Engineer: The target is a TNase-like domain-containing protein: MVVPASNKLIDYAITGAVEPRTEPIEGRFVTCVGAQRINCVVDGDTFWYRAVKYRISDINTPEIGRPACERERALGLEAQVALLDALNGGDLVMERRERRDTDRYGRKLRVVLHDGRSVGDDMIARGIAHRWEGHKQNWCG

The starting minibinder is: GGDGGDNETSFSEAELEALLENITPEEHEIFMEYVRQNPNDKYVQAYMRDEGGFETMLRKDPEFIAYFKRQKRLRAQ

Analyst: The complexes are computed models, so every binding outcome is a prediction, not a measurement.

Engineer: What do the binder mutations p.Glu26Thr and p.Met48Leu do in the first round?

Analyst: They are predicted to strengthen binding, and the variant becomes the incumbent. Like methionine, Leu48 rests against target Trp48 and hydrogen-bonds through its backbone to Arg37, but it also reaches Ala35. Binder Asp50 gains a salt bridge to target Arg37. Position 26 makes no lasting contact, though neither mutation is tested alone.

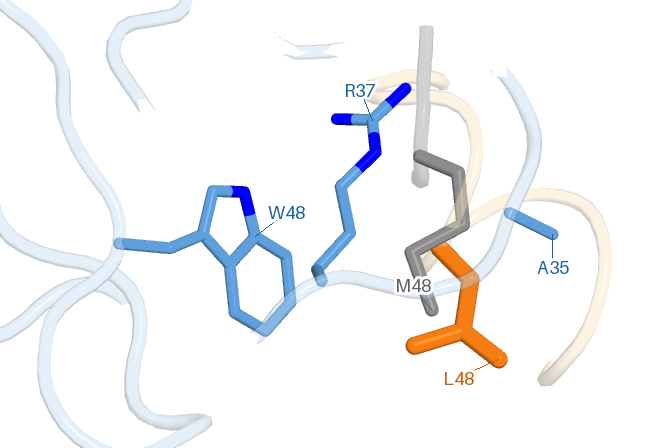
The p.Met48Leu site, with the old side chain gray, the new one orange, and target Ala35, Arg37 and Trp48 blue. Throughout, dashed lines are the polar contacts of just the one model drawn; the text follows the consensus of the predictions, so the two can differ.

Engineer: What about p.Glu21Tyr, p.Ile23Leu, p.Phe54Tyr and p.Arg59Lys?

Analyst: That variant is predicted to bind far worse. The binder sits differently, with positions 21, 23 and 54 leaving target Arg100, Thr102 and Tyr105 for Val33, Gly34 and Ala35.

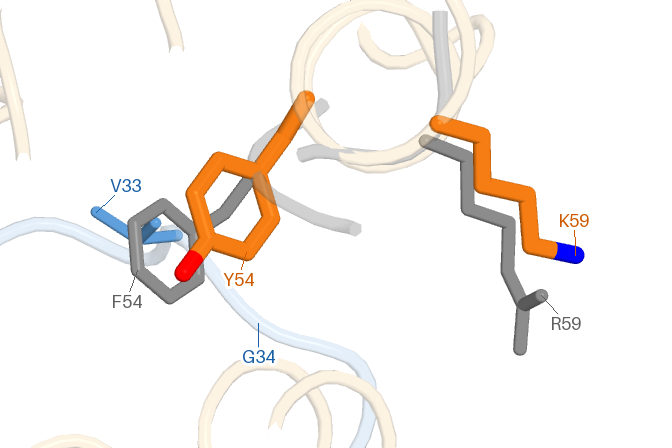
Mutations p.Phe54Tyr and p.Arg59Lys with target Val33 and Gly34, the old binder overlaid on the new pose.

Engineer: And p.His28Asn, p.Arg49Leu, p.Asp50Trp and p.Glu55Ser?

Analyst: They are predicted to weaken binding greatly, leaving no reliable placement. In the incumbent, Asp50 pairs with target Arg37 and Lys53, and Glu55 with target Arg104. Removing both acids from this basic surface plausibly contributes.

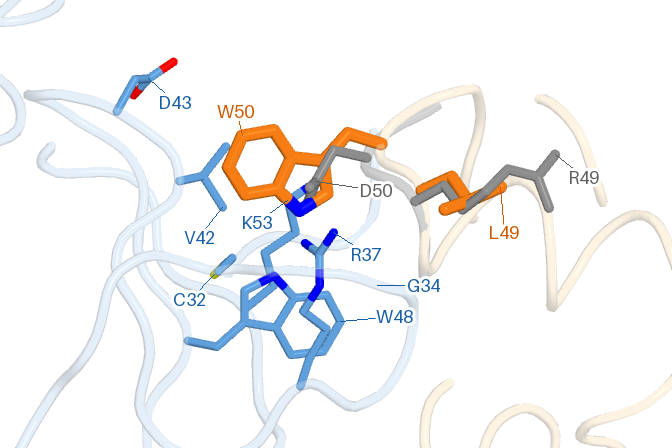
Mutations p.Asp50Trp and p.Arg49Leu overlaid on the earlier pose, near target Arg37, Trp48 and Lys53.

Engineer: How does p.Glu13Asp fare?

Analyst: It is predicted to weaken binding. Neither acid steadily touches the target, so contacts don't explain it. Aspartate's lower helix propensity might matter in the binder's first helix.

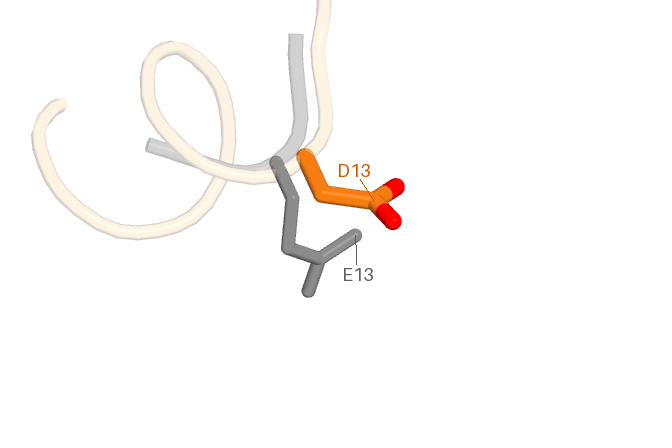
The p.Glu13Asp site, with no target residue close enough to draw.

Engineer: What happens with p.His28Gln?

Analyst: It is predicted to bind far worse. His28, in the binder's second helix, lies against target Thr102 and Lys108 and hydrogen-bonds to the Gly106 backbone. With glutamine the binder relocates, meeting target Val30, Thr31 and Val33. The ring apparently provides a fit that a flexible amide cannot.

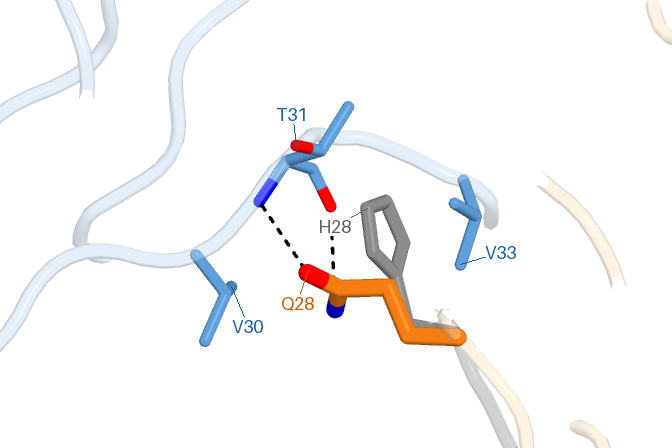
Mutation p.His28Gln with target Val30, Thr31 and Val33, the old binder overlaid on the new pose.

Engineer: And p.Glu21Leu with p.Glu55Ile?

Analyst: The pair is predicted to weaken binding sharply. These hydrophobic side chains cannot keep the glutamates' salt bridges to target Arg100 and Arg104. The pose changes, placing Ile55 against target Gly34 and Ala35.

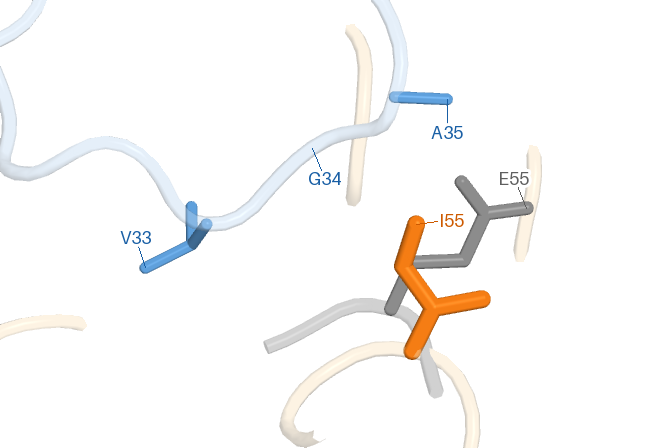
Mutation p.Glu55Ile with target Val33, Gly34 and Ala35, the old binder overlaid on the new pose.

Engineer: What about p.Glu21Gln with p.Gly52Trp?

Analyst: This variant is predicted to bind much worse. Gln21 only grazes target Arg100, losing the salt bridge, and binder Glu55 stops packing against target Arg104. Trp52 finds no steady partner and may strain a binder loop suited to glycine.

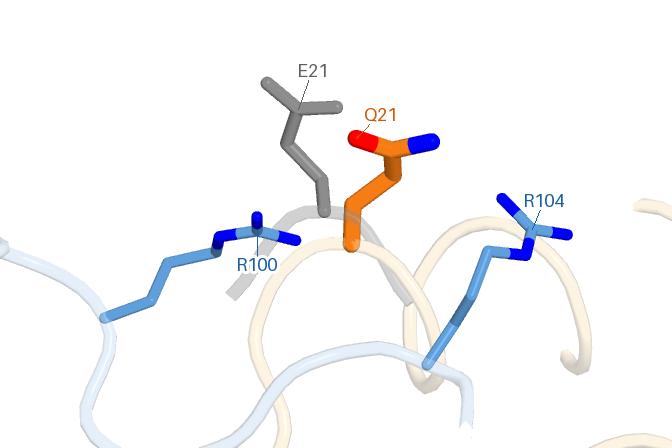
Mutation p.Glu21Gln with target Arg100 and Arg104.

Engineer: How do p.Asn7Asp, p.Ile23Met, p.Arg49Glu and p.Phe54Trp do?

Analyst: They are predicted to weaken binding greatly. Glu49 pairs with target Arg66, but the binder shifts, moving positions 23 and 54 from target Thr102 and Tyr105 toward Val33. Binder His28 also loses its hydrogen bond to target Gly106.

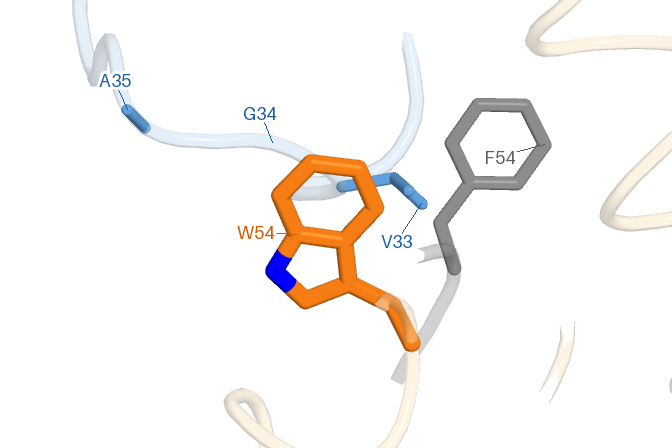
Mutation p.Phe54Trp with target Val33, Gly34 and Ala35, the old binder overlaid on the new pose.

Engineer: And p.Leu20Phe?

Analyst: Predicted binding is about the same, so the incumbent stays. Either side chain leans on target Arg104 from the binder's first helix. Binder His28 loses its hydrogen bond to target Gly106, with little apparent net cost.

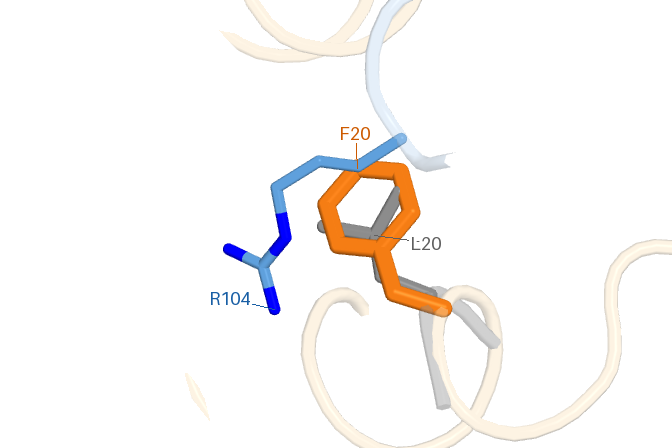
Mutation p.Leu20Phe with target Arg104.

Engineer: What comes of p.Glu17Leu with p.Asp50Asn?

Analyst: The variant is predicted to bind far worse, and its position is uncertain. Glu17 pairs with target Arg104 in the incumbent, and Asp50 with target Arg37 and Lys53. Asparagine roughly keeps aspartate's shape, which hints that charge matters, though either mutation could be responsible.

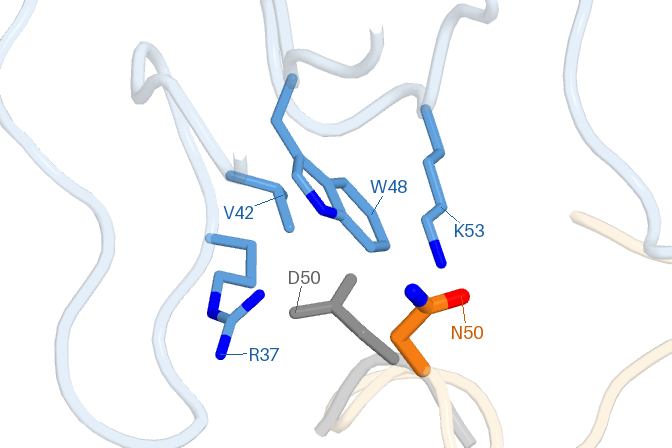
Mutation p.Asp50Asn overlaid on the earlier pose, near target Arg37, Val42, Trp48 and Lys53.

Engineer: What about p.Leu16Val, p.Leu19Ile, p.Arg49Ser and p.Glu51Asp?

Analyst: They are predicted to strengthen binding, and all four enter the incumbent. None of the new residues steadily touches the target, but binder His28 now packs against target Gly106, and binder Tyr47 regains a backbone hydrogen bond to target Lys53, lost in the first round. Removing Arg49 near target Arg37 may ease repulsion, but that change isn't isolated.

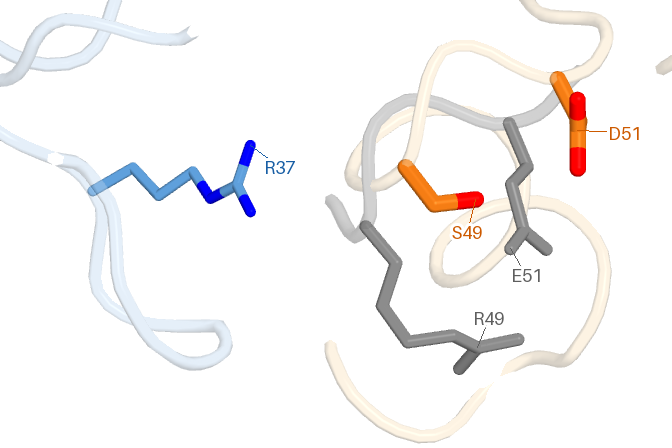
Mutations p.Glu51Asp and p.Arg49Ser with target Arg37.

Engineer: How does p.Phe54Leu fare?

Analyst: It is predicted to bind better and becomes the incumbent. Position 54, in the fourth helix, keeps its backbone-to-backbone hydrogen bond with target Tyr105, while binder Leu20 gains a backbone hydrogen bond to target Arg100. The smaller side chain may let the binder settle against this target loop.

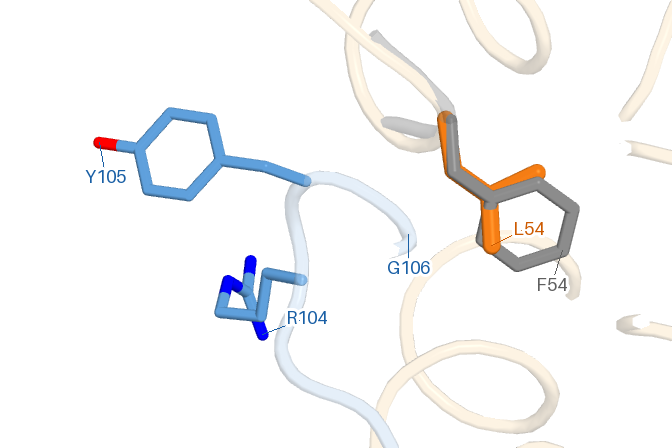
Mutation p.Phe54Leu with target Arg104, Tyr105 and Gly106.

Engineer: And p.Pro39Val with p.Asp50Phe?

Analyst: They are predicted to weaken binding severely, with no dependable pose. Pro39 only brushes target Ala35, whereas Asp50 forms a salt bridge with target Lys53. Phenylalanine cannot replace that, though losing proline could also alter a binder loop.

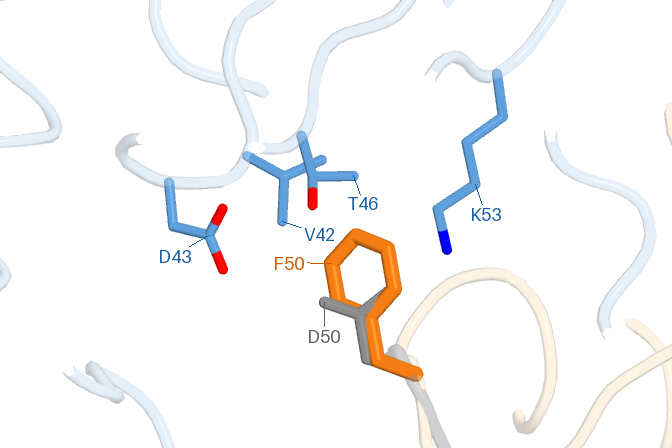
Mutation p.Asp50Phe overlaid on the earlier pose, near target Val42, Asp43 and Lys53.

Engineer: What do p.Glu17Pro, p.Gln45Arg, p.Gly52Leu and p.Gly53Val do?

Analyst: The variant is predicted to bind far worse and cannot be placed reliably. Proline removes the acid that pairs with target Arg104 and may disrupt the binder's first helix. Replacing the glycines may also crowd target Tyr105.

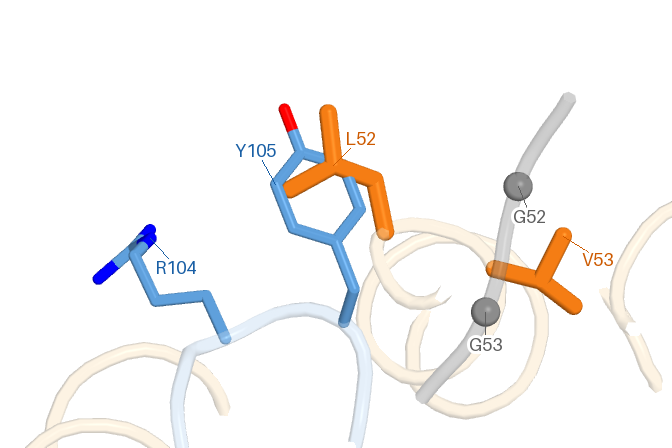
Mutations p.Gly52Leu and p.Gly53Val overlaid on the earlier pose, near target Arg104 and Tyr105.

Engineer: How about p.Asp6Leu, p.Glu13Asp, p.Ser49Asp and p.Gln71Glu?

Analyst: Predicted binding is essentially unchanged, and none is kept. Asp49 just reaches target Arg37, and the others make no lasting contact. The earlier cost of p.Glu13Asp isn't evident in this combination.

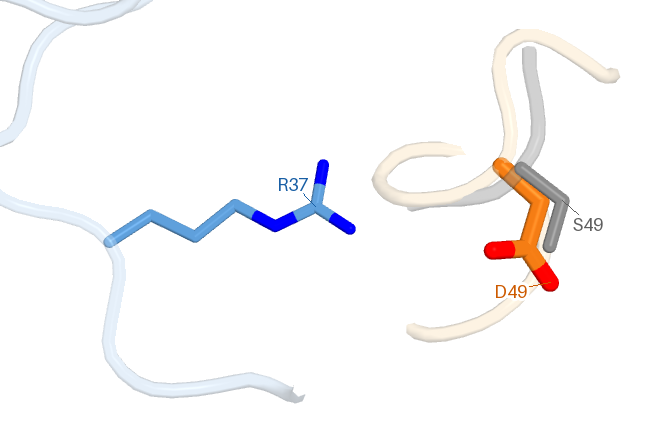
Mutation p.Ser49Asp with target Arg37.

Engineer: And p.Ser49Glu with p.Leu54Trp?

Analyst: They are predicted to weaken binding greatly. Glu49 only skims target Gly34 and Arg37. Trp54 presses against target Thr102, Tyr105 and Gly106 but loses the backbone hydrogen bond, while binder His28 and Phe31 lose hold of that glycine.

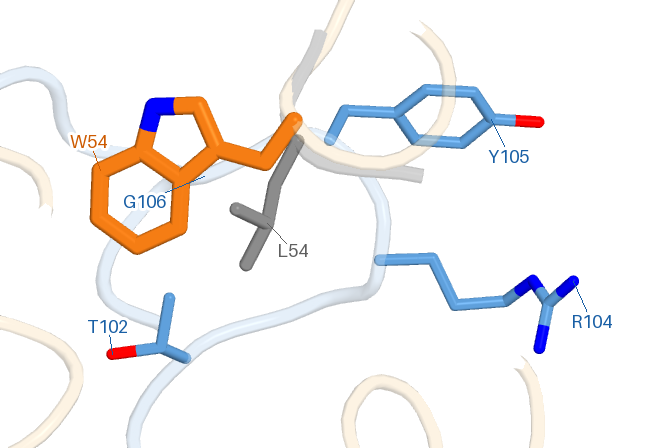
Mutation p.Leu54Trp with target Thr102, Arg104, Tyr105 and Gly106.

Engineer: What does p.Glu21Gly do?

Analyst: It is predicted to bind worse. Glu21 makes only marginal contact with target Arg100 in this incumbent, and glycine makes no steady contact. Glycine may also loosen the binder's first helix.

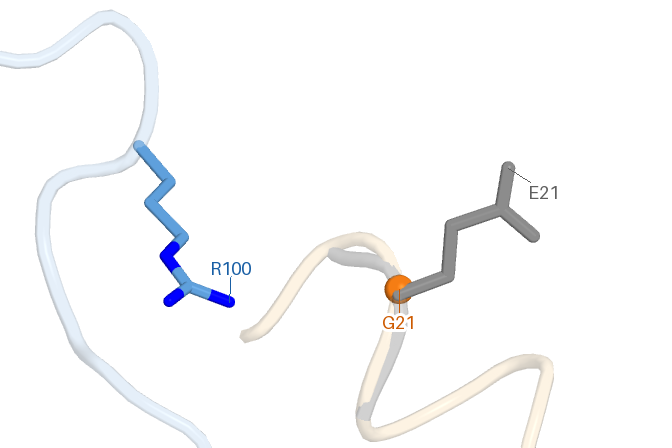
Mutation p.Glu21Gly with target Arg100.

Engineer: What about p.Thr26Val with p.Leu54Trp?

Analyst: The pair is predicted to weaken binding sharply. Position 26 stays off the interface, while Trp54 again takes over target Gly106 from binder His28 and Phe31. The same losses alongside a different mutation suggest that tryptophan's bulk is responsible.

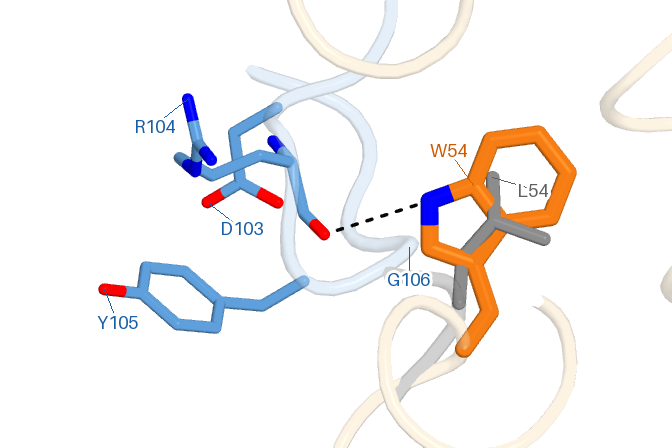
Mutation p.Leu54Trp with target Asp103, Arg104, Tyr105 and Gly106.

Engineer: And p.Glu21Ser, p.Phe31Leu, p.Tyr47Lys and p.Asp51Gly?

Analyst: This variant is predicted to bind far worse, with no trustworthy placement. In the incumbent, Tyr47 lies against target Trp48 and Lys53 and hydrogen-bonds to the backbone of Gly106, which binder Phe31 also touches. Losing both rings and putting lysine near target Lys53 plausibly contribute.

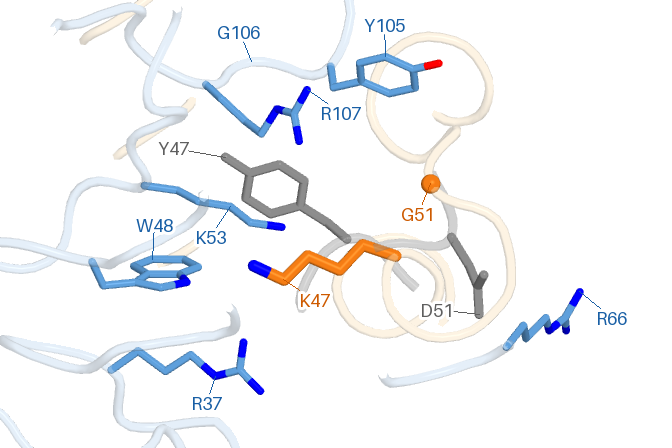
Mutations p.Tyr47Lys and p.Asp51Gly overlaid on the earlier pose, near target Trp48, Lys53, Arg66 and Gly106.

Engineer: Which design is best overall?

Analyst: The incumbent carrying p.Leu16Val, p.Leu19Ile, p.Glu26Thr, p.Met48Leu, p.Arg49Ser, p.Glu51Asp and p.Phe54Leu. It is predicted to bind far better than the start, with a confidently modelled interface: GGDGGDNETSFSEAEVEAILENITPTEHEIFMEYVRQNPNDKYVQAYLSDDGGLETMLRKDPEFIAYFKRQKRLRAQ

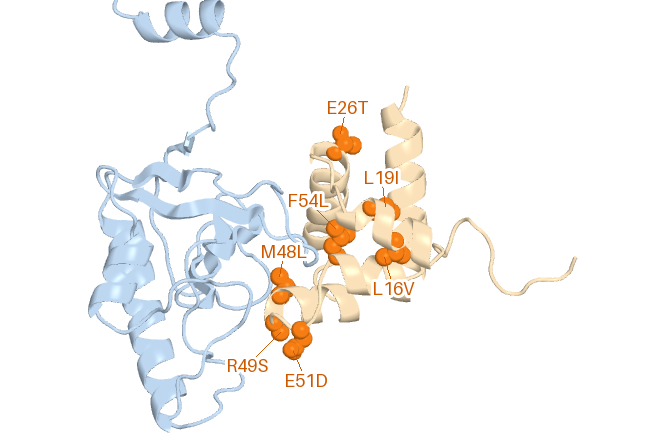
The final complex, with the target pale blue, the binder pale orange, and side chains that differ from the start as orange spheres.

Engineer: What does this target want from a binder?

Analyst: The predictions favor a close fit around the target loop from Arg100 to Gly106, supplied by binder Leu20, Ile23, Phe31 and His28, where glutamine is a poor substitute. At binder position 54, whose backbone bonds to target Tyr105, they prefer leucine to phenylalanine. Nearby, binder Met32, Tyr47 and Leu48 give target Trp48 hydrophobic cover.

They also favor acids facing the target's basic residues: binder Glu17 and Glu55 for Arg104, and binder Asp50 for Lys53, although that evidence comes from combined mutations. They argue against removing those acids, putting tryptophan at binder position 54, or placing glycine at 21, and more tentatively against enlarging binder Gly52 and Gly53 or replacing Tyr47 with lysine.